# Working Through an Acylphosphatase Binder, Swap by Swap

The target is an acylphosphatase from Balneolales.

Target sequence: MSHIVTHLLHIYGRVQGVGFRNYVNQHANERSVTGWIRNREDGSVEVMLQGKHSDVGSVEAACRKGPPLAKVDHVDRYPVDPDVSYETFEVRD

Starting binder sequence: MKEEIKRVEKFLEELAKEAREKLDIKAETEVDEDNKEVVIILSSEKKKNLYPVLIFNFEVFLKKVEKDEKKYLEELLKKIEEIMNR

Computed backbone of the complex, before any changes:
């Protein structure tokens, strides 16, 4: 049985202006995880991750750590039923 | 570390109690010592497929509890309500 999951993350802390979007883009592409990432107006980062459960989990662990200049205070994770299949990982905004 | 974990666990017990009583929301809580995280899993009988997971850095969480426990409890309850009533 395929274990494709789609998770939406909201990442809080000092996470904008620290290379977070490029960091996640690299991790996602390395593991064939698709979706997108964007900065939110409230200062958080929003990430959509779609792929095999283990690959998504690996990218999520990277998100909780963040790039060297980031300080991740907390992450909210929402499972999302996929009604759209993402072909690539897109950096938005 | 043992004393700090117990303080956070006591706070999480109160949070879970108030989420159930005030919001009718189940909050399953855990201090993950290996990853130094506080994990809160939310669920509601009204939304069976919605189970958000809130994951906090333990040190950041503890400092907020220590700074103003009552304010942080109210803040988290508001966050939980907003998340689960989307």
């Amino acid at each position: 049985m395929s274990h494709i999951v789609t998770h939406l993350l909201h990442i809080y802390g000092r996470v904008q202006g620290v290379g977070f979007r490029n960091y996640v883009n690299q991790h996602a592409n390395e593991r064939s995880v698709t979706g997108w990432i964007r900065n939110r107006e409230d200062g958080s980062v929003e990430v959509m991750l779609q792929g095999k459960h283990s690959d998504v989990g690996s990218v999520e662990a990277a998100c909780r750590k963040g790039p060297p200049l980031a300080k991740v205070d907390h992450v909210d994770r929402y499972p999302v039923d996929p009604d759209v299949s993402y072909e690539t990982f897109e950096v938005r905004d | 570390m043992k004393e700090e974990i117990k303080r956070v666990e006591k706070f999480l017990e109160e949070l879970a109690k108030e989420a159930r009583e005030k919001l009718d929301i189940k909050a399953e809580t855990e201090v993950d010592e290996d990853n130094k995280e506080v994990v809160i899993i939310l669920s509601s009988e009204k939304k069976k497929n919605l189970y958000p997971v809130l994951i906090f850095n333990f040190e950041v969480f503890l400092k907020k509890v220590e700074k103003d426990e009552k304010k942080y409890l109210e803040e988290l309850l508001k966050k939980i309500e907003e998340i689960m009533n989307r």

Structures and binding effects alike are computed, the effects by a structure prediction model's scoring of the interface, and none is measured.

## Strand 3 and its flanks

Q: The first mutant carries Y51F + L54F + F56L. In the starting binder, Y51 sits in the loop before strand 3 and rests against the target's P79. L54 and F56, both in strand 3, lie against the target's D76 and H74. How does the mutant compare with the starting design, the first incumbent?

A: It is predicted to bind far worse, so the incumbent stays. The model settles on no clear placement for the three new side chains, so their contacts cannot be read. One possible factor is that F56L removes an aromatic ring beside H74, but the swaps come together and none can be singled out.

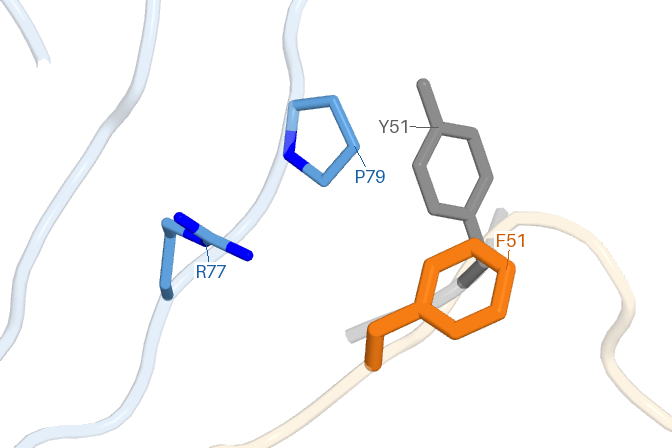
Close-up of Y51F near the target's R77 and P79, with the old side chain in gray, the new one in orange and the target's residues in blue. In every panel, a dashed line is a polar contact in that particular model; the description keeps to bonds found in a majority of the models.

Q: The next mutant is L54P + F56Y + R86M. L54 and F56 touch the target's D76 and H74 as before. R86, at the binder's tail end, sits near the target's R40, positive beside positive. What do these swaps do together?

A: Predicted binding is far weaker, and the incumbent is kept. Again no reliable placement emerges. Proline generally fits poorly within a strand, so L54P is a plausible culprit, though the test does not isolate it.

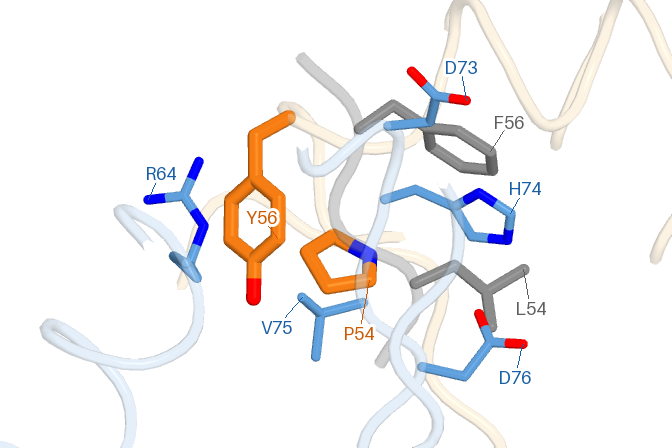
Close-up of L54P and F56Y, with the target's R64, D73, H74, V75 and D76.

Q: Now take I55D + I83T + R86F. I55, in the middle of strand 3, lies against the target's R64, and its backbone hydrogen-bonds to the backbone of V75. I83, in helix 3, leans on the target's Y78, and R86 is still near R40. Is this mutant an improvement?

A: No: the combination is computed to be highly unfavorable, and the incumbent stands. The new contacts cannot be read with any confidence. I55D trades a greasy side chain for a charged one, which may cost the strand its hydrophobic cover, but the other two swaps may contribute.

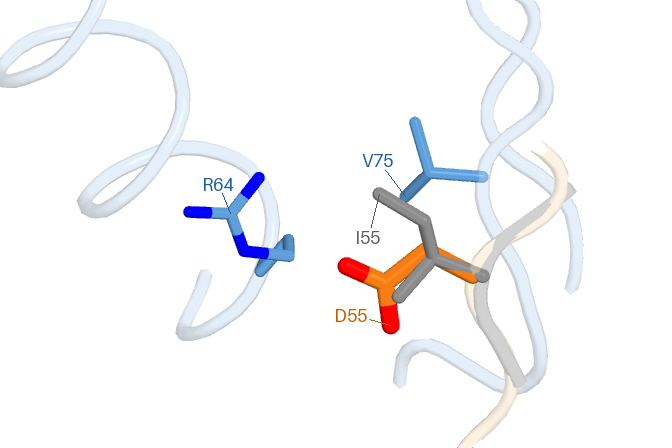
Close-up of I55D, with the target's R64 and V75.

Q: I55L is tried alone. The old isoleucine has the same two partners, R64 through its side chain and V75 through its backbone. Does leucine serve as well?

A: The mutant is predicted to bind worse, a plain drop though not a collapse, and the incumbent remains. No trustworthy contacts can be listed for L55. Leucine matches isoleucine in size and greasiness, so the likely difference is shape: isoleucine branches right next to the backbone, and leucine does not.

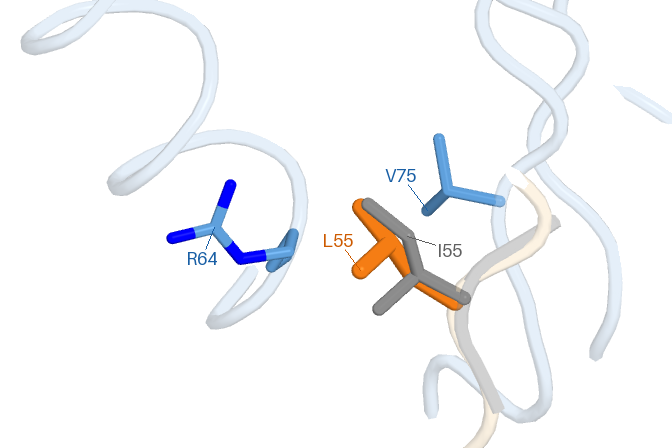
Close-up of I55L, with the target's R64 and V75.

## The strand's ends and helix 3

Q: Consider Y51H + K79E. Y51 rests against the target's P79. K79, in helix 3, hydrogen-bonds to the target's H74 and forms a salt bridge with its D76. What follows from changing both?

A: Predicted binding is plainly weaker, and the incumbent is retained. H51 makes only light contact with R77 and P79. E79 keeps a hydrogen bond to H74 but now sets a negative charge near the negative D76. That repulsion probably hurts, although the share owed to Y51H is unknown.

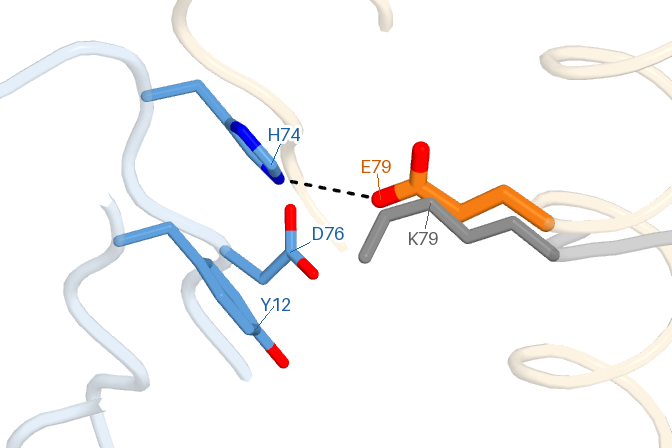
Close-up of K79E, with the target's Y12, H74 and D76.

Q: The next mutant joins N49P + F56Y + N57R. N49, in the loop before strand 3, just grazes the target's P79. F56 lies against H74, and N57, near the strand's end, pairs backbone to backbone with D73. How does it fare?

A: It is predicted to bind better and becomes the new incumbent. Y56 still lies against H74, while P49 has no lasting contact with the target. R57 keeps the backbone pairing with D73, adds a side-chain hydrogen bond to the backbone of V72, and forms a salt bridge with D73. The opposite charges of R57 and D73 offer a likely reason, but the three swaps are not separated.

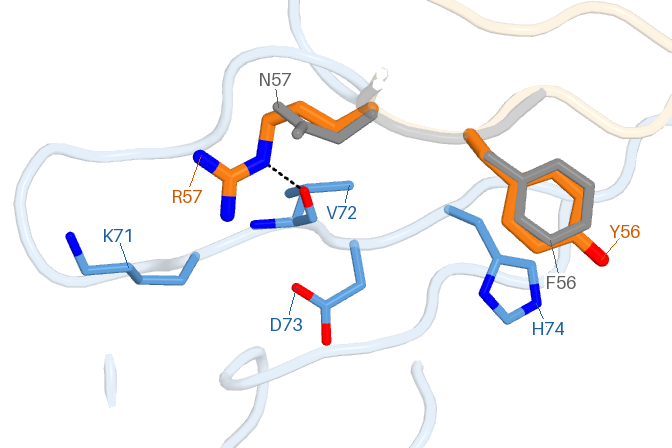
Close-up of F56Y and N57R, with the target's K71, V72, D73 and H74.

Q: M84K changes a helix 3 residue that has no lasting contact with the target. Can a swap here matter?

A: The mutant is computed to be favorable, a plain gain, and it takes over as the incumbent. Yet K84 makes no lasting contact either, and elsewhere R57 loses its salt bridge with D73 while I83 now only grazes Y78. The contacts do not explain the gain.

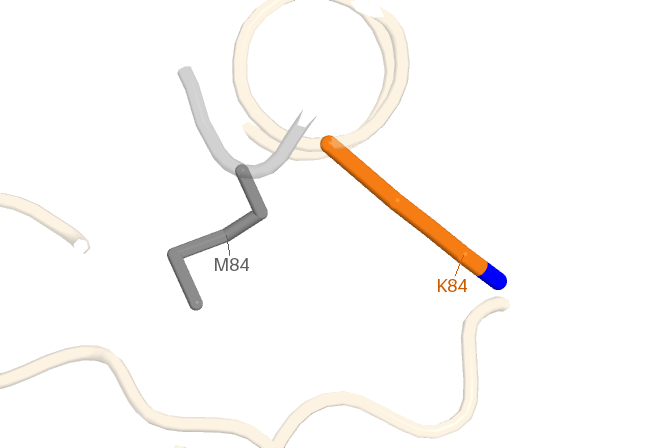
Close-up of M84K, where no target residue is close enough to be drawn.

## Strand 2, the loop and the helices

Q: What happens with E37Y + Y56V + I83V? E37, in strand 2, forms a salt bridge with the target's R64. Y56 lies against H74, and I83 lightly meets Y78.

A: Predicted binding is far weaker, so the incumbent holds. The model finds no dependable placement for the new side chains. E37Y removes the negative charge that faces R64, and Y56V removes an aromatic ring beside H74. Either loss could contribute, and the trial cannot divide the blame.

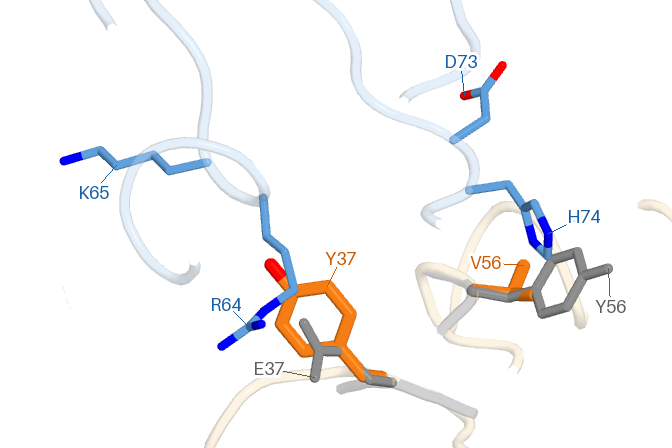
Close-up of E37Y and Y56V, with the target's R64, K65, D73 and H74.

Q: P52M stands alone. P52, in the loop leading into strand 3, rests against the target's Y78. Can a longer, more flexible side chain replace it?

A: This swap is computed to be strongly unfavorable, and the incumbent is unchanged. M52 still reaches Y78 and also touches D76, so the listed contacts do not account for the loss. Perhaps the loop needs proline's stiffness, which methionine lacks.

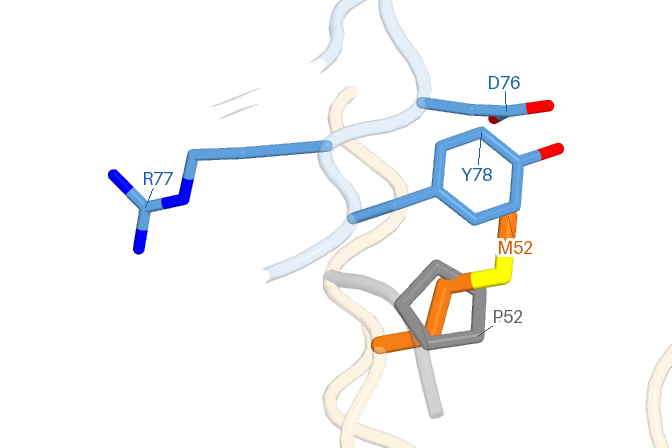
Close-up of P52M, with the target's D76, R77 and Y78.

Q: V60F + L77I alters two helices. V60, in helix 2, lies against the target's D73, while L77, in helix 3, has no lasting contact with the target. Does the pair help?

A: Yes, the mutant is predicted to bind better, and it is the incumbent from here on. F60 still lies against D73, and I77 remains out of contact. Nearby, R57 regains its salt bridge with D73 and now also lies along K71. The larger F60 may give this edge more cover, but L77I comes with it and could share the credit.

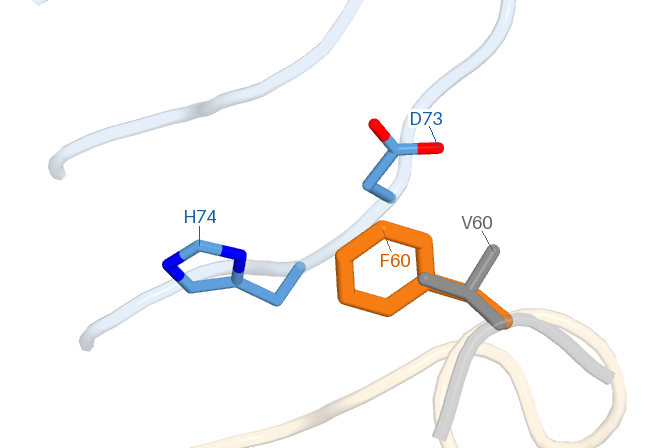
Close-up of V60F, with the target's D73 and H74.

Q: P52 is changed again, this time by P52D alone. The proline still rests against the target's Y78. How does a small, charged residue do in its place?

A: The mutant is predicted to bind far worse, leaving the incumbent in place. Contacts for D52 cannot be read reliably. Aspartate lacks both proline's ring and its stiffness, and it adds a charge beside an aromatic residue; any of these may matter.

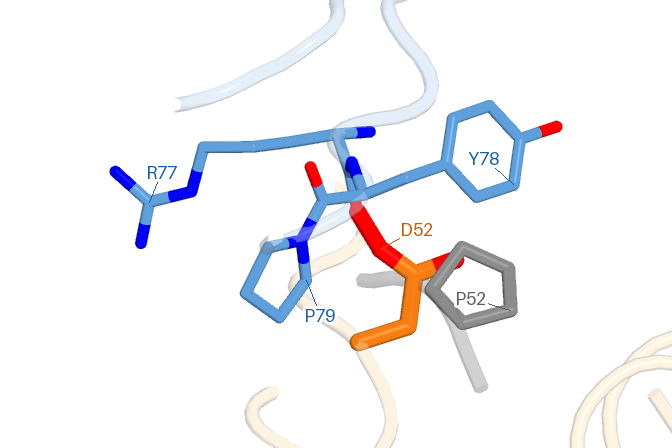
Close-up of P52D, with the target's R77, Y78 and P79.

Q: Next comes L54F + K79D + R86V. L54 lies against the target's D76, and K79 hydrogen-bonds to H74 and bridges to D76. R86 now rests against Y78. What is the combined effect?

A: Predicted binding drops heavily, and the incumbent survives. F54 keeps its contact with D76, but D79 and V86 hold no lasting contact with the target. K79D replaces a positive charge with a negative one where the target offers D76, a likely part of the loss, with R86V possibly adding to it.

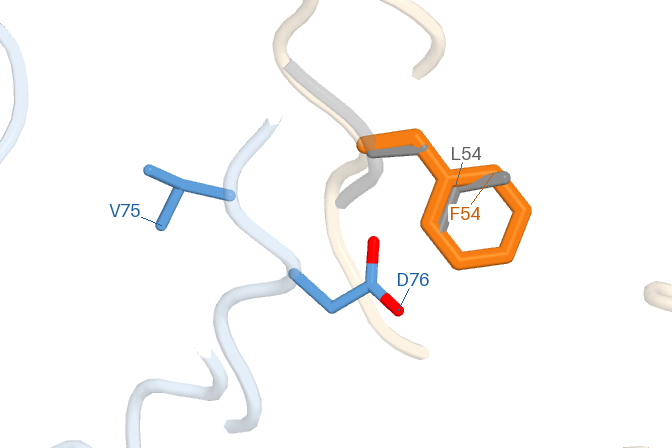
Close-up of L54F, with the target's V75 and D76.

## Strand 3 and its neighbors again

Q: V53L + Y56R changes both ends of the strand's middle stretch. V53 pairs backbone to backbone with the target's R77, and Y56 lies against H74. Does the mutant keep up with the incumbent?

A: It does not: it is predicted to bind far worse, and the incumbent stays. Neither new residue gets a placement firm enough to interpret. Y56R gives up the aromatic ring beside H74, which may hurt, but V53L is not ruled out.

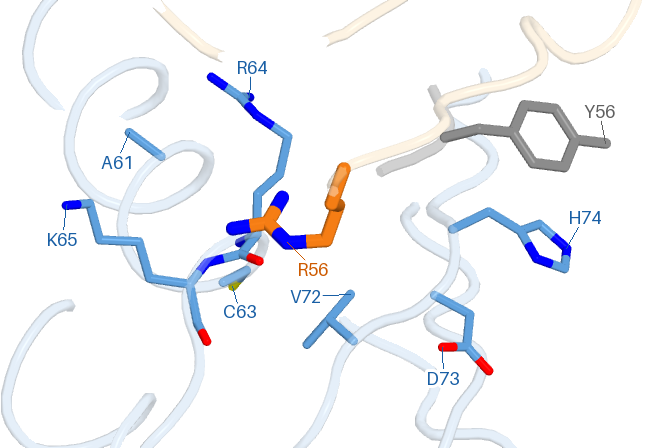
Close-up of Y56R, the variant laid onto the earlier design's pose, with the target's A61, C63, R64, K65, V72, D73 and H74.

Q: The mutant I55V + R57E + I83A touches strand 3 twice and helix 3 once. I55 lies against R64 and pairs with V75 through its backbone. R57 lies along K71 despite their matching charges, hydrogen-bonds to the backbone of V72, and both pairs with and bridges to D73. I83 grazes Y78. What is the result?

A: The combination is computed to be very unfavorable, and the incumbent is kept. V55 preserves both of isoleucine's contacts. E57 retains only the backbone pairing with D73, and A83 has no lasting contact. Losing the positive charge opposite D73 is the likeliest cause, though not an isolated one.

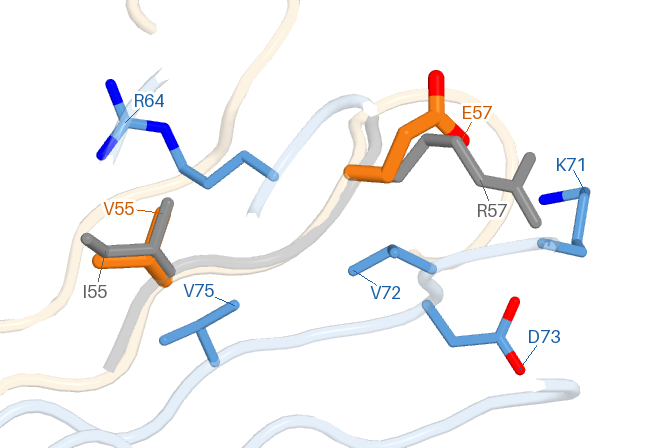
Close-up of I55V and R57E, with the target's R64, K71, V72, D73 and V75.

Q: Y56Q + R57F replaces two neighbors, Y56 against H74 and R57 with its several links to K71, V72 and D73. Can a polar and an aromatic residue stand in?

A: Predicted binding is much weaker, so the incumbent remains. The new contacts are too uncertain to describe. Y56Q loses an aromatic ring and R57F a positive charge, and both losses may count.

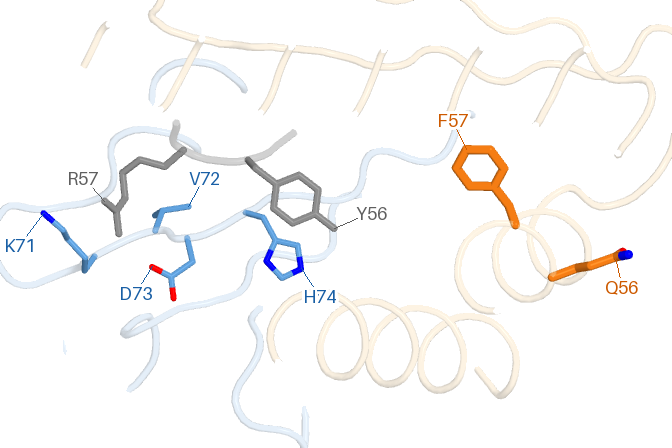
Close-up of Y56Q and R57F, the variant laid onto the earlier design's pose, with the target's K71, V72, D73 and H74.

Q: How does L50R + I55A behave? L50, in the loop before strand 3, lies against the target's P79, and I55 has its usual partners, R64 and V75.

A: The mutant is predicted to bind far worse, and the incumbent is not displaced. R50 only brushes P79. A55 keeps the backbone pairing with V75 but no longer covers R64, probably because alanine is too small. The two losses cannot be weighed separately.

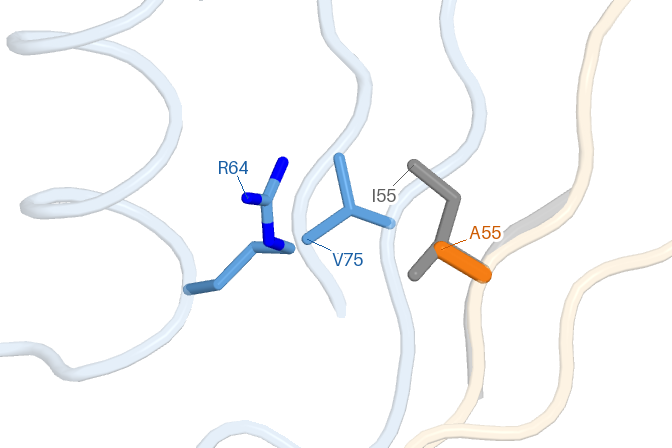
Close-up of I55A, with the target's R64 and V75.

Q: Finally, E37G + I83T + R86K. E37 bridges to R64, I83 grazes Y78, and R86 rests against Y78. What becomes of the interface?

A: It is computed to be far less favorable, and the incumbent stands. None of the three new residues holds a lasting contact. The binder also shifts on the target: I55 no longer covers R64, and K79 loses its hydrogen bond to H74. Glycine has no side chain to answer R64's charge, a probable factor among the three swaps.

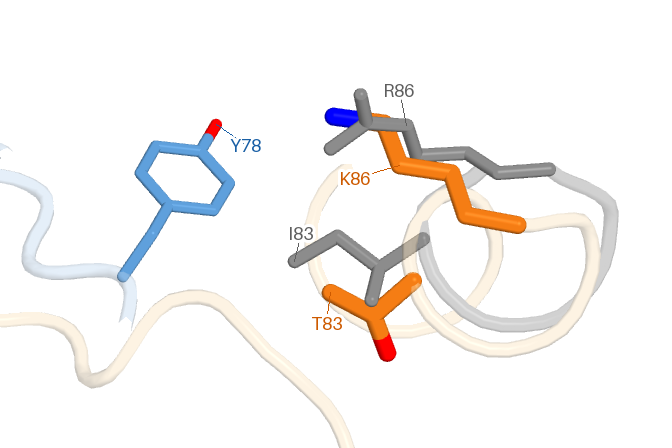
Close-up of I83T and R86K, the old binder laid onto the new pose, with the target's Y78.

## The final design

The best design overall is the mutant that gained V60F + L77I, on top of N49P + F56Y + N57R and M84K. It is predicted to bind far better than the starting design.

Final binder sequence: MKEEIKRVEKFLEELAKEAREKLDIKAETEVDEDNKEVVIILSSEKKKPLYPVLIYRFEFFLKKVEKDEKKYLEELIKKIEEIKNR

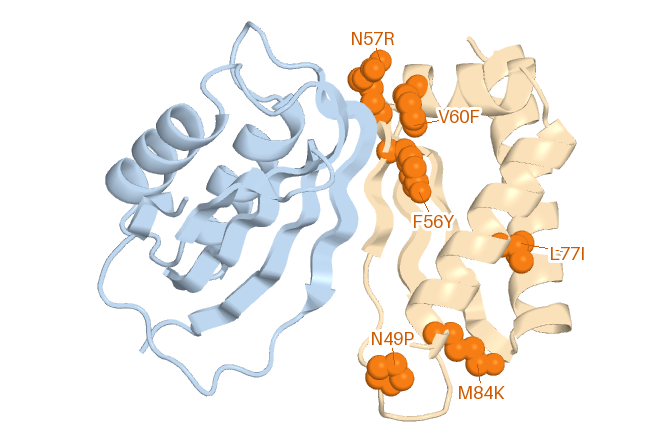
The whole final complex, with the target in pale blue, the binder in pale orange and the side chains that differ from the start as orange spheres.

## What this target wants from a binder

The predictions favor a binder strand laid along the target's stretch from K71 to P79. At its center, position 55 favors isoleucine: leucine alone is worse, while aspartate, alanine and valine appear only in losing combinations, valine with its contacts intact. Position 56 favors an aromatic residue against H74. Tyrosine is in the final design, though it also appears in one losing mutant, and leucine, valine, arginine and glutamine all lose in company.

Charge should answer charge. The predictions favor arginine at 57 opposite D73, lysine at 79 opposite D76, and glutamate at 37 opposite R64. Acidic residues at 57 and 79 are best avoided, as are swaps that strip the charge from 37, though every test at these positions includes other swaps.

In the loop, proline at 52 has the clearest support, since methionine and aspartate each fail alone. A greasy residue at 50 and phenylalanine at 60 also look favorable, on shared evidence. Lysine at 84 helps by itself for reasons the contacts do not show, a reminder that a swap away from the interface can still change the prediction.